# Exploring a nanobody interface with Stage VI sporulation protein F

The starting design was a 124-residue nanobody modelled against Stage VI sporulation protein F from Eubacteriales. All structures and binding changes described here were computed predictions, not laboratory measurements.

Target sequence: MNQKDFFSTPEFQKLHPVKKQIIQELVSNQETMSPETMLSKVMTINKELSKRNLNFSKEESSLLIQILKQSMSPSDQQKVDLLMGLFHR

Starting design: QVQLVESGGGLVQAGGSLTLSCVASGRTSNVYIMGWFRQAPGKEREFVAAILLFLGMTNYADSVKGRFTISRDDAKNTVYLQMNSLKPEETAVYYCAAISVDLSSPDLEPKDYWGQGTQVTVSS

Folding the sequences together gives this model.
Amino acid sequence: MNQKDFFSTPEFQKLHPVKKQIIQELVSNQETMSPETMLSKVMTINKELSKRNLNFSKEESSLLIQILKQSMSPSDQQKVDLLMGLFHR
Amino acid sequence: QVQLVESGGGLVQAGGSLTLSCVASGRTSNVYIMGWFRQAPGKEREFVAAILLFLGMTNYADSVKGRFTISRDDAKNTVYLQMNSLKPEETAVYYCAAISVDLSSPDLEPKDYWGQGTQVTVSS
């Protein structure tokens, strides 16, 4: 599954327009960033959204993680999976 | 190394509220998850709540959902647990925990850090 197929899903289409734009911008820049830098950037953006009461919900956060993983190498995907596994245990 | 210091515990009447705080210091840049566990006398330590720092996602034990809220203040390296509608069976030592992972390391071995605990006593 590629990222363009993901953008056509009902789950993505239901997002607030600001959240859609943020996800699309993150995806377009992902090939030039390490996973550590990408996660740090997501944290910063999420803090700014929180000030405007636009937090990603639990479902929306899971969606974001899925999108970001699709453009990562298998080893980078393992890093994200480790963190999510530790969080959900 | 990461140091965690809890505060905010105490005695409260059933139905009351308390806010616990956990301040993290040291090498906090690799800490991605913080959370709270509790241990009542004679029982095993149990999970209460956790927060994934980069997304703000939260997870709660079923027994506290809707009554407890975990949150953070990144400027202070602090995580909070707001506890409302407290029950006497929630009397326990509450521990802050942090999970650190060096994502640049090939072994990806997680490290767990624990605070000293803060006593919460809920009287009936």
């Amino acid at each position: 599954m590629n990222q363009k197929d993901f953008f056509s899903t009902p789950e993505f289409q239901k997002l607030h327009p600001v959240k859609k734009q943020i996800i699309q911008e993150l995806v377009s820049n992902q090939e030039t960033m390490s996973p550590e830098t990408m996660l740090s950037k997501v944290m910063t953006i999420n803090k700014e959204l929180s000030k405007r009461n636009l937090n990603f919900s639990k479902e929306e956060s899971s969606l974001l993680i899925q999108i970001l993983k699709q453009s990562m190498s298998p080893s980078d995907q393992q890093k994200v999976d480790l963190l999510m596994g530790l969080f959900h245990r | 190394q990461v140091q965690l210091v809890e505060s905010g515990g105490g005695l409260v009447q059933a139905g009351g509220s308390l806010t616990l705080s956990c301040v993290a210091s040291g090498r906090t840049s690799n800490v991605y998850i913080m959370g709270w566990f509790r241990q009542a006398p004679g029982k095993e330590r149990e999970f209460v709540a956790a927060i994934l720092l980069f997304l703000g996602m939260t997870n709660y034990a079923d027994s506290v959902k809707g009554r407890f809220t975990i949150s953070r203040d990144d400027a202070k390296n602090t995580v909070y647990l707001q506890m409302n509608s407290l029950k006497p069976e929630e009397t326990a030592v509450y521990y802050c925990a942090a999970i650190s992972v060096d994502l640049s390391s090939p072994d990806l071995e997680p490290k767990d850090y624990w605070g000293q605990g803060t006593q919460v006593t809920v009287s009936s």

Residues are numbered sequentially along each chain, not by an antibody scheme. The binder's three recognition loops lay across a largely helical, hydrophobic surface. In CDR1, Tyr32 touched target Leu83, and Ile33 met target Leu86 and Phe87. In CDR2, Ala50, Leu52, Met57 and Asn59 gathered around target Phe87, while Phe54 reached target Leu39 and Met43, and Leu55 target Ile65. CDR3 ran along target Lys79, Leu82, Leu83 and Leu86 and extended to target Glu36.

Step 1. Leu103Trp with Asp112Tyr was predicted to be highly beneficial for binding relative to the starting design. Leu103 had touched target Glu36 and Leu83, with a backbone hydrogen bond to target Lys79. The larger tryptophan spread across target Pro35, Glu36, Leu39, Asp76, Lys79 and Val80. Asp112 had only grazed target Arg89, whereas Tyr112 rested on target Leu86. Both rings plausibly buried more surface, though their contributions could not be separated. This variant became the working design.

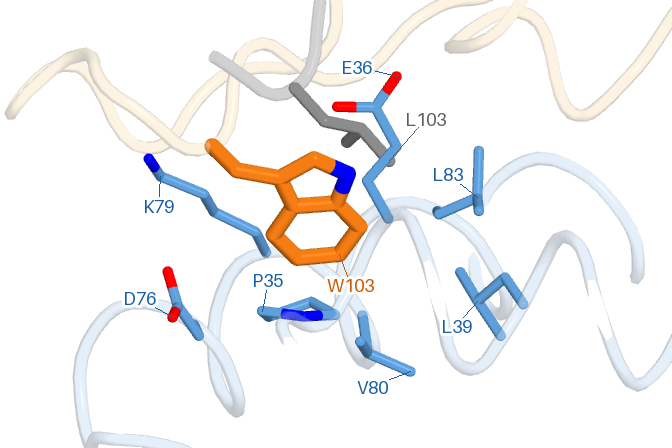
Leu103Trp among target Pro35, Glu36, Leu39, Asp76, Lys79 and Val80, with the old side chain gray, the new one orange and target residues blue. Dashes in these pictures mark polar contacts in a single prediction; the text counts only contacts that most of the models share.

Step 2. Introduced together, Leu55Asn and Trp103Leu gave a severely compromised predicted affinity. Leu55 had nestled against target Val42, Ser61 and Ile65, and Trp103 had bridged two helical stretches. The variant could not be placed reliably, so weakened hydrophobic packing at these sites was only an inference. Neither replacement was kept.

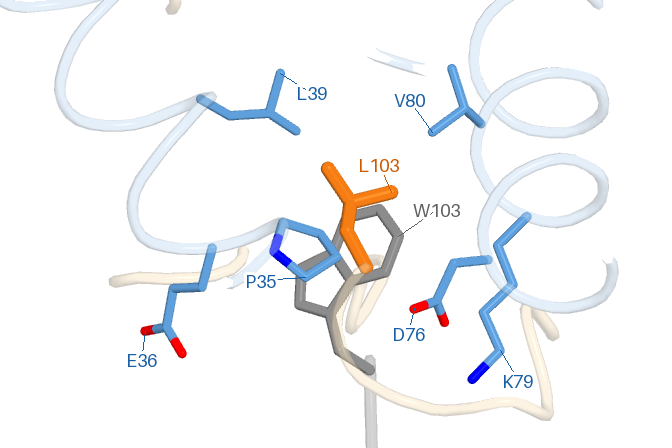
Trp103Leu laid onto the earlier pose, near target Pro35, Leu39, Asp76 and Val80.

Step 3. Modelling suggested that Ile33Val with Val101Tyr hindered recognition of the target. The shorter Val33 held on to target Phe87 but lost target Leu83. Tyr101 touched the same target residues as valine had, Lys79 and Leu83, so its extra bulk found no new partner. The working design stayed as it was.

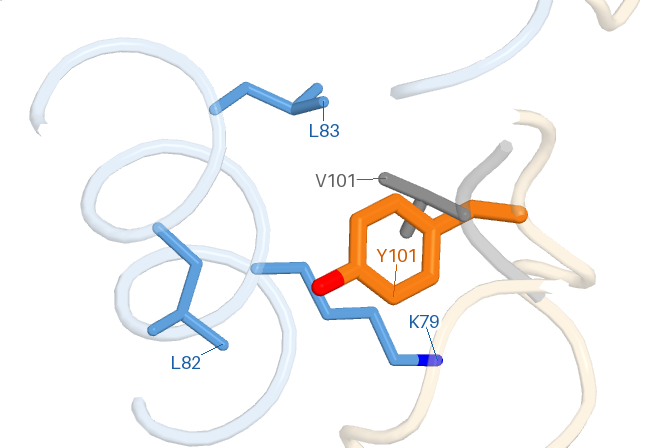
Val101Tyr beside target Lys79, Leu82 and Leu83.

Step 4. Tyr32Lys with Trp103Leu rendered the binder less potent in predicted binding. Lys32 formed a salt bridge with target Glu36 but gave up the tyrosine's contact with target Leu39, and Leu103 fell short of target Asp76 and Val80. The new charge pair apparently did not repay the lost aromatic packing, and the variant was dropped.

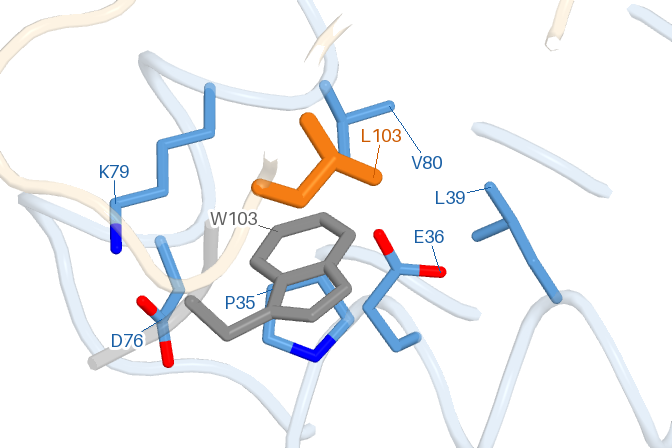
Trp103Leu with target Pro35, Glu36, Leu39, Asp76, Lys79 and Val80.

Step 5. Ile33Leu with Ser105Thr was predicted to be roughly neutral for binding relative to the working design. Leu33 retained target Leu83 and Phe87 and added target Leu86, while Thr105 preserved the backbone hydrogen bond to target Lys79. Binder Ala50 and Val101 each lost some packing, so gains and losses may have cancelled. The pair was not adopted.

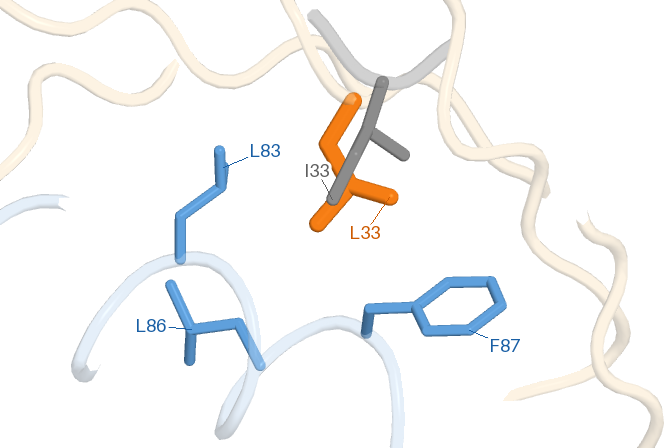
Ile33Leu against target Leu83, Leu86 and Phe87.

Step 6. Introducing Met57Ile and Leu108Glu gave an improved predicted affinity. Ile57 kept the methionine's contacts with target Ser61 and Phe87 but released target Lys58, which now formed a backbone hydrogen bond with binder Thr58. Leu108 had lain against target Ser75, Gln78 and Lys79, whereas Glu108 only brushed that lysine. The branched isoleucine may have steadied CDR2, or the glutamate may have suited the nearby positive charge. Both were carried forward in the working design.

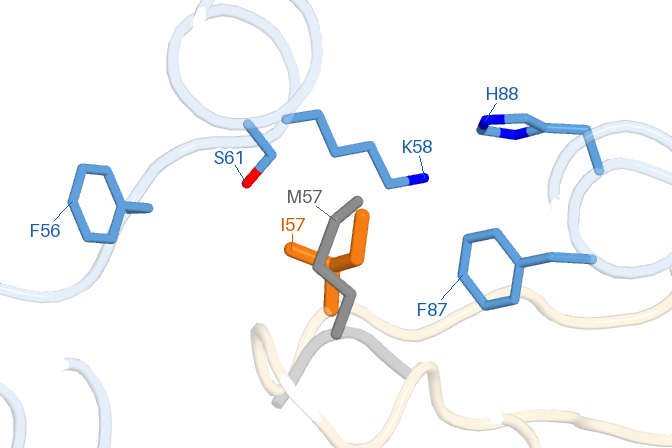
Met57Ile near target Lys58, Ser61 and Phe87.

Step 7. The calculations suggested that Tyr32Arg with Ser105Arg greatly hindered recognition. Arg32 still reached target Leu39 and Leu83, but Arg105 lost the serine's backbone hydrogen bond to target Lys79, and binder Val101 came away from target Lys79 and Leu83. Positive charge probably sat poorly beside leucines and a lysine. Both replacements were discarded.

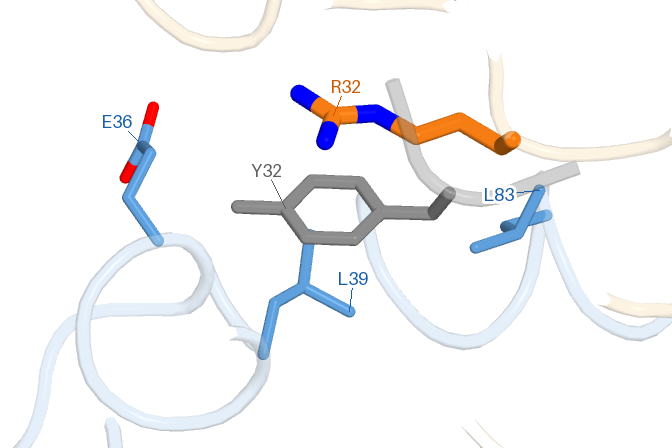
Tyr32Arg beside target Glu36, Leu39 and Leu83.

Step 8. Leu52Trp with Val101Lys rendered the binder far less potent in modelled binding. Leu52 had fitted against target Met84 and Phe87, and Val101 against target Lys79 and Leu83. No dependable complex emerged, leaving crowding by the tryptophan and repulsion between lysines as possible explanations. The working design was unchanged.

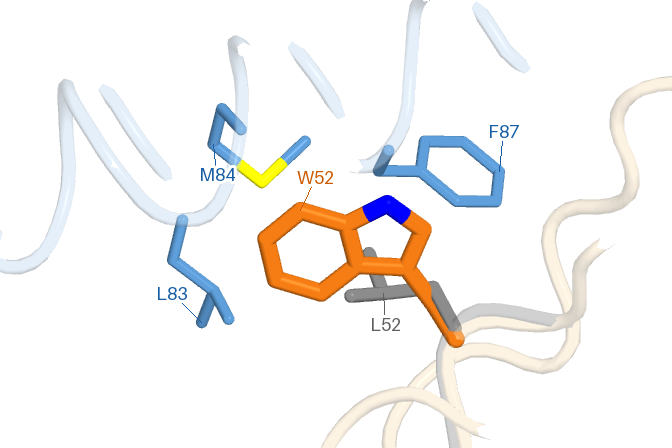
Leu52Trp laid onto the earlier pose, with target Leu83, Met84 and Phe87.

Step 9. Phe54Val with Ile57Leu was computed to be about neutral for binding. Val54 kept target Met43 and exchanged target Leu39 for Val42. Leu57 retained target Ser61 and Phe87 and added target Lys58, although the hydrogen bond from binder Thr58 disappeared. Both positions seemed to allow some variation in hydrophobic shape, but the pair was not carried forward.

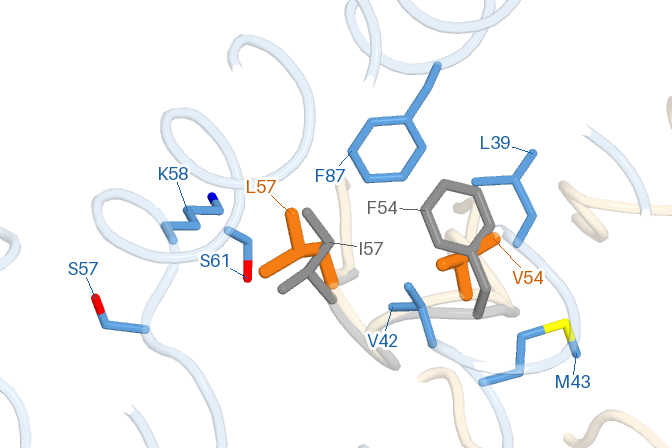
Ile57Leu and Phe54Val with target Leu39, Val42, Met43, Lys58, Ser61 and Phe87.

Step 10. Placed in the binder, Ala50Tyr and Leu55Trp gave a sharply reduced predicted affinity. The small Ala50 had sat against target Phe87, and Leu55 among target Val42, Phe56, Ser61 and Ile65. Either site may have lacked room for a large ring, though there was no trustworthy pose to confirm this. The variant was set aside.

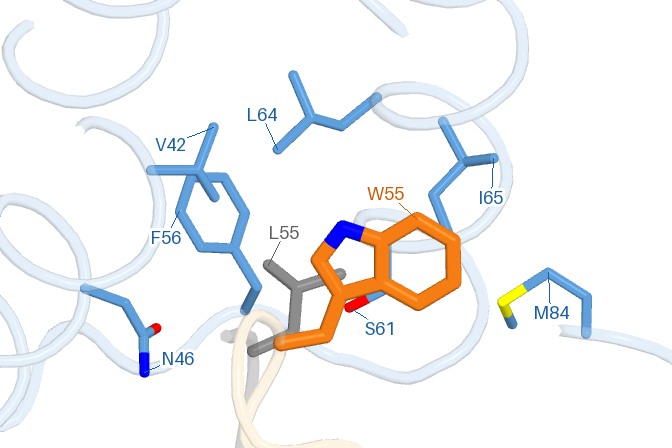
Leu55Trp laid onto the earlier pose, among target Val42, Asn46, Phe56, Ser61 and Ile65.

Step 11. Modelling indicated that Ile57Phe with Val101Tyr strongly hindered recognition. Ile57 had touched target Ser61 and Phe87, and Val101 target Lys79 and Leu83, but the variant's placement was uncertain. Tyr101 had allowed a bound pose in step 3, which cast some suspicion on the bulk of Phe57, although the surrounding sequence differed. Neither was retained.

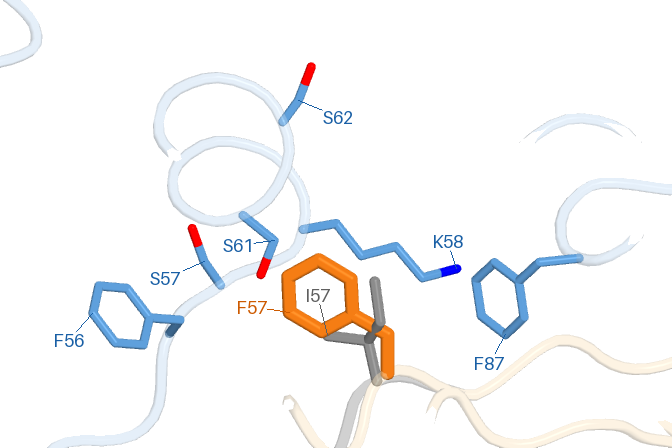
Ile57Phe laid onto the earlier pose, near target Lys58, Ser61 and Phe87.

Step 12. Leu52Ile with Pro110Gly was predicted to render the binder much less potent. Ile52 still met target Met84 and Phe87, while Gly110 nearly lost the proline's contact with target Leu82. Elsewhere, binder Leu55 left target Val42 and binder Thr58 lost its hydrogen bond. Glycine may have loosened CDR3, or isoleucine's branching may have shifted CDR2. The working design stood.

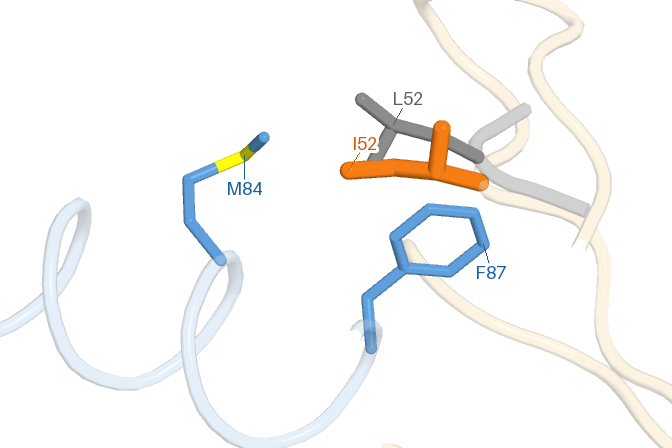
Leu52Ile against target Met84 and Phe87.

Step 13. Leu55Arg with Asp102Thr was predicted to be very detrimental to binding. Leu55 had occupied a mostly nonpolar pocket, and Asp102 had made a backbone hydrogen bond to target Lys79. Burying arginine's charge was a plausible cost, but no reliable structure showed what either new residue did. The pair was rejected.

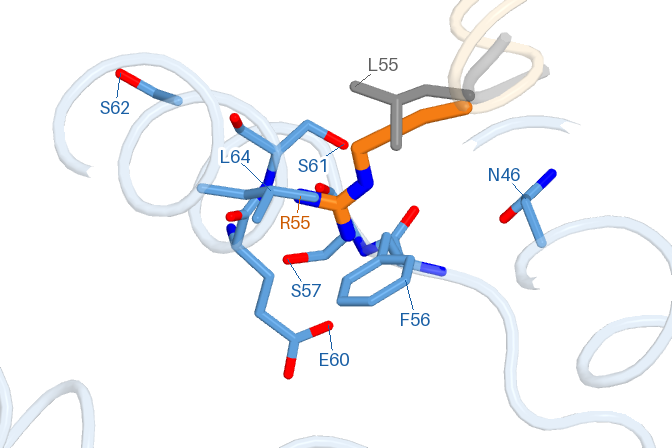
Leu55Arg laid onto the earlier pose, near target Asn46, Phe56, Glu60, Ser61 and Leu64.

Step 14. Introduced together, Leu52Phe and Ser105Leu gave a greatly weakened computed affinity. Leu52 had contacted target Met84 and Phe87, and Ser105 had hydrogen-bonded to target Lys79. The new contacts could not be established. As in steps 8 and 12, the result was consistent with position 52 preferring leucine's particular shape. Neither replacement was kept.

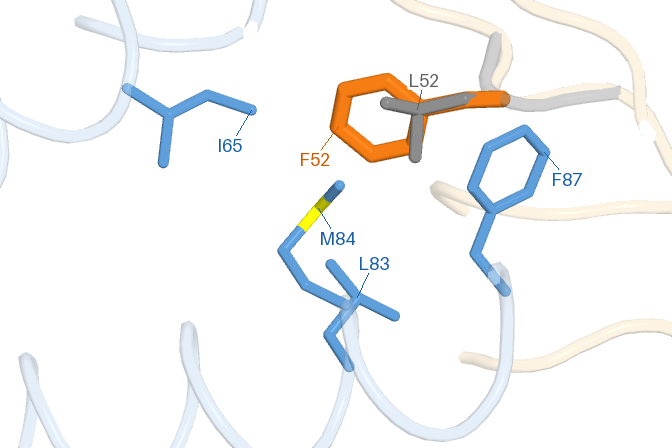
Leu52Phe laid onto the earlier pose, with target Ile65, Leu83, Met84 and Phe87.

Step 15. The prediction suggested that Leu52Gly with Trp103Tyr severely hindered recognition. Glycine removed the side chain that had met target Met84 and Phe87, and tyrosine offered a smaller ring to the site between target Pro35 and Val80. Lost packing was a reasonable guess, as no convincing bound arrangement was found. The working design remained in place.

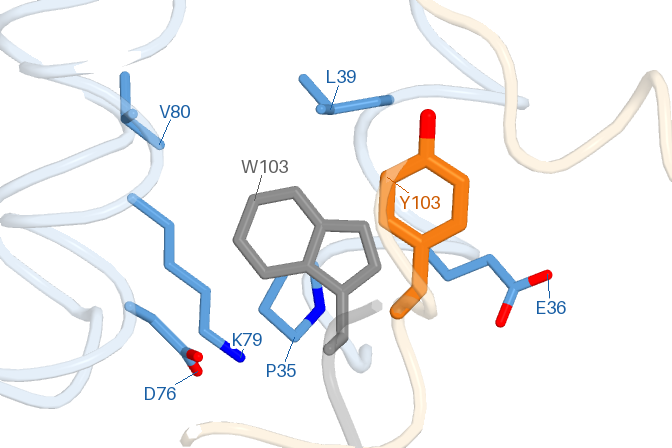
Trp103Tyr laid onto the earlier pose, among target Pro35, Glu36, Leu39, Lys79 and Val80.

Step 16. Ile99Thr with Trp103Leu left the binder far less potent in predicted binding. Ile99 had covered target Leu83 and Leu86, which a smaller, polar threonine would presumably suit less well. That may have compounded the loss of the tryptophan's broad contact, though the variant had no credible pose to inspect. It was dropped.

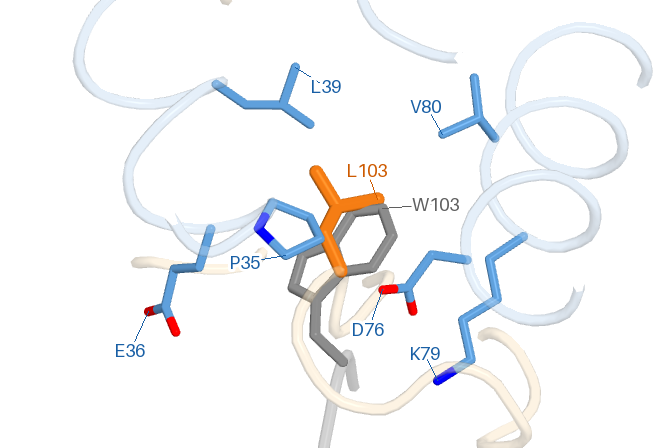
Trp103Leu laid onto the earlier pose, beside target Pro35, Glu36, Asp76, Lys79 and Val80.

Step 17. Leu55Asn with Ile57Met was computed to be strongly detrimental relative to the working design. Asn55 hydrogen-bonded to target Ser61 but lost the leucine's contacts with target Val42, Asn46, Phe56 and Ile65. Met57 kept target Phe87 and traded target Ser61 for Lys58. Because methionine had served in earlier designs, the poorly filled pocket was the likelier main cause. The pair was not adopted.

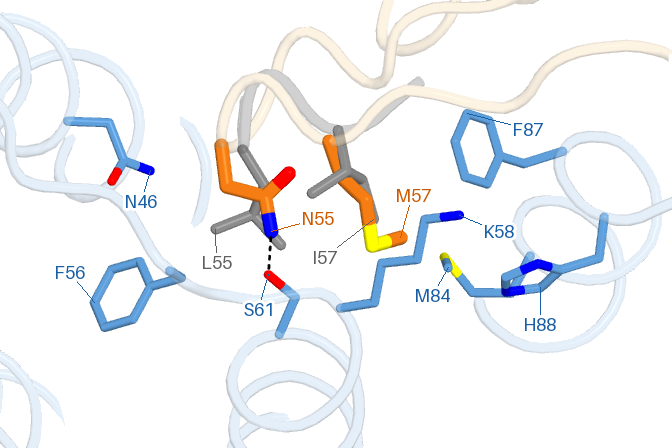
Leu55Asn and Ile57Met with target Asn46, Phe56, Lys58, Ser61 and Phe87.

Step 18. Introducing Tyr32Lys and Pro106Lys gave a compromised predicted affinity. Lys32 stayed on target Leu39 and Leu83. Pro106 had only skimmed target Ser75 and Lys79, and Lys106 found no stable partner. As in step 7, binder Asn30 and Val101 lost their target contacts, suggesting that added positive residues unsettled this region. The working design was retained.

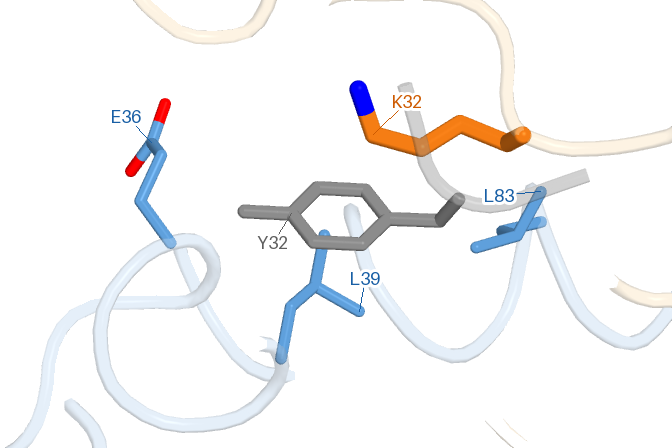
Tyr32Lys beside target Glu36, Leu39 and Leu83.

Step 19. Modelling suggested that Phe54Tyr with Glu108Asp hindered recognition. Tyr54 touched target Leu39 and Met43 just as phenylalanine had, and Asp108 remained at the fringe of target Lys79. Binder Asn30 lost target Glu36, but the contacts did not clearly explain the decline. A hydroxyl in nonpolar surroundings was one possibility. The variant was discarded.

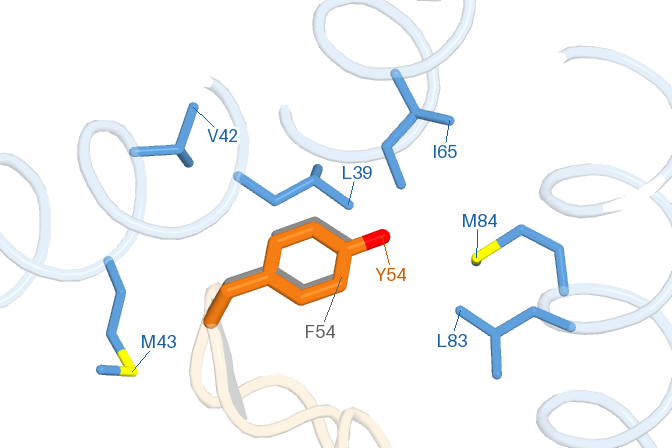
Phe54Tyr among target Leu39, Val42, Met43 and Ile65.

The best design overall came from step 6 and carried Met57Ile, Leu103Trp, Leu108Glu and Asp112Tyr. Its interface was modelled with confidence, and it was predicted to bind far better than the starting design.

Final design: QVQLVESGGGLVQAGGSLTLSCVASGRTSNVYIMGWFRQAPGKEREFVAAILLFLGITNYADSVKGRFTISRDDAKNTVYLQMNSLKPEETAVYYCAAISVDWSSPDEEPKYYWGQGTQVTVSS

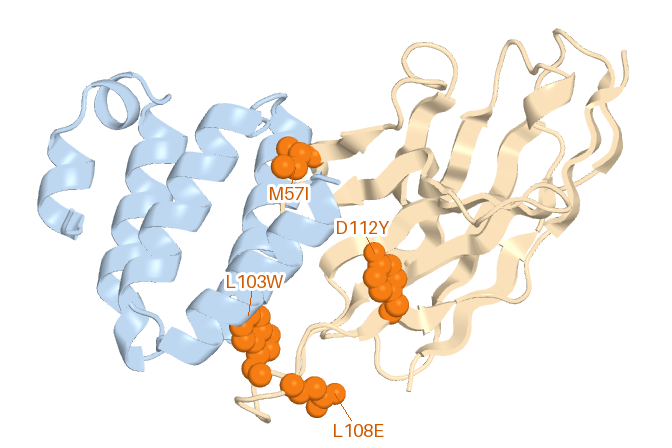
The whole final complex, with the target pale blue, the binder pale orange and the side chains that differ from the start as orange spheres.

The predictions favored a binder that covered the target's hydrophobic helices with closely fitting nonpolar side chains. In CDR3, that meant Trp103 spanning the site around target Pro35, Leu39 and Val80, Tyr112 on target Leu86, and Ile99, Val101 and Pro110 along the same helix as that leucine. In CDR1, Tyr32 and an isoleucine or leucine at 33 covered target Leu83. In CDR2, they favored a small Ala50, Leu52 and a medium aliphatic residue at 57 around target Phe87, a nonpolar residue at 54, and Leu55 in the pocket lined by target Val42, Phe56 and Ile65. Backbone hydrogen bonds to target Asn46, Lys58 and Lys79 accompanied this packing.

The predictions disfavored variants that shrank binder Trp103, replaced Leu52 or Leu55, made position 99 polar, put glycine at 110, added large rings at 50, 57 or 101, or placed positive charge at 32, 101, 105 or 106. A new salt bridge or hydrogen bond did not appear to compensate for lost hydrophobic contact. Since replacements always came in pairs, the preferences that recurred with different partners were the best supported.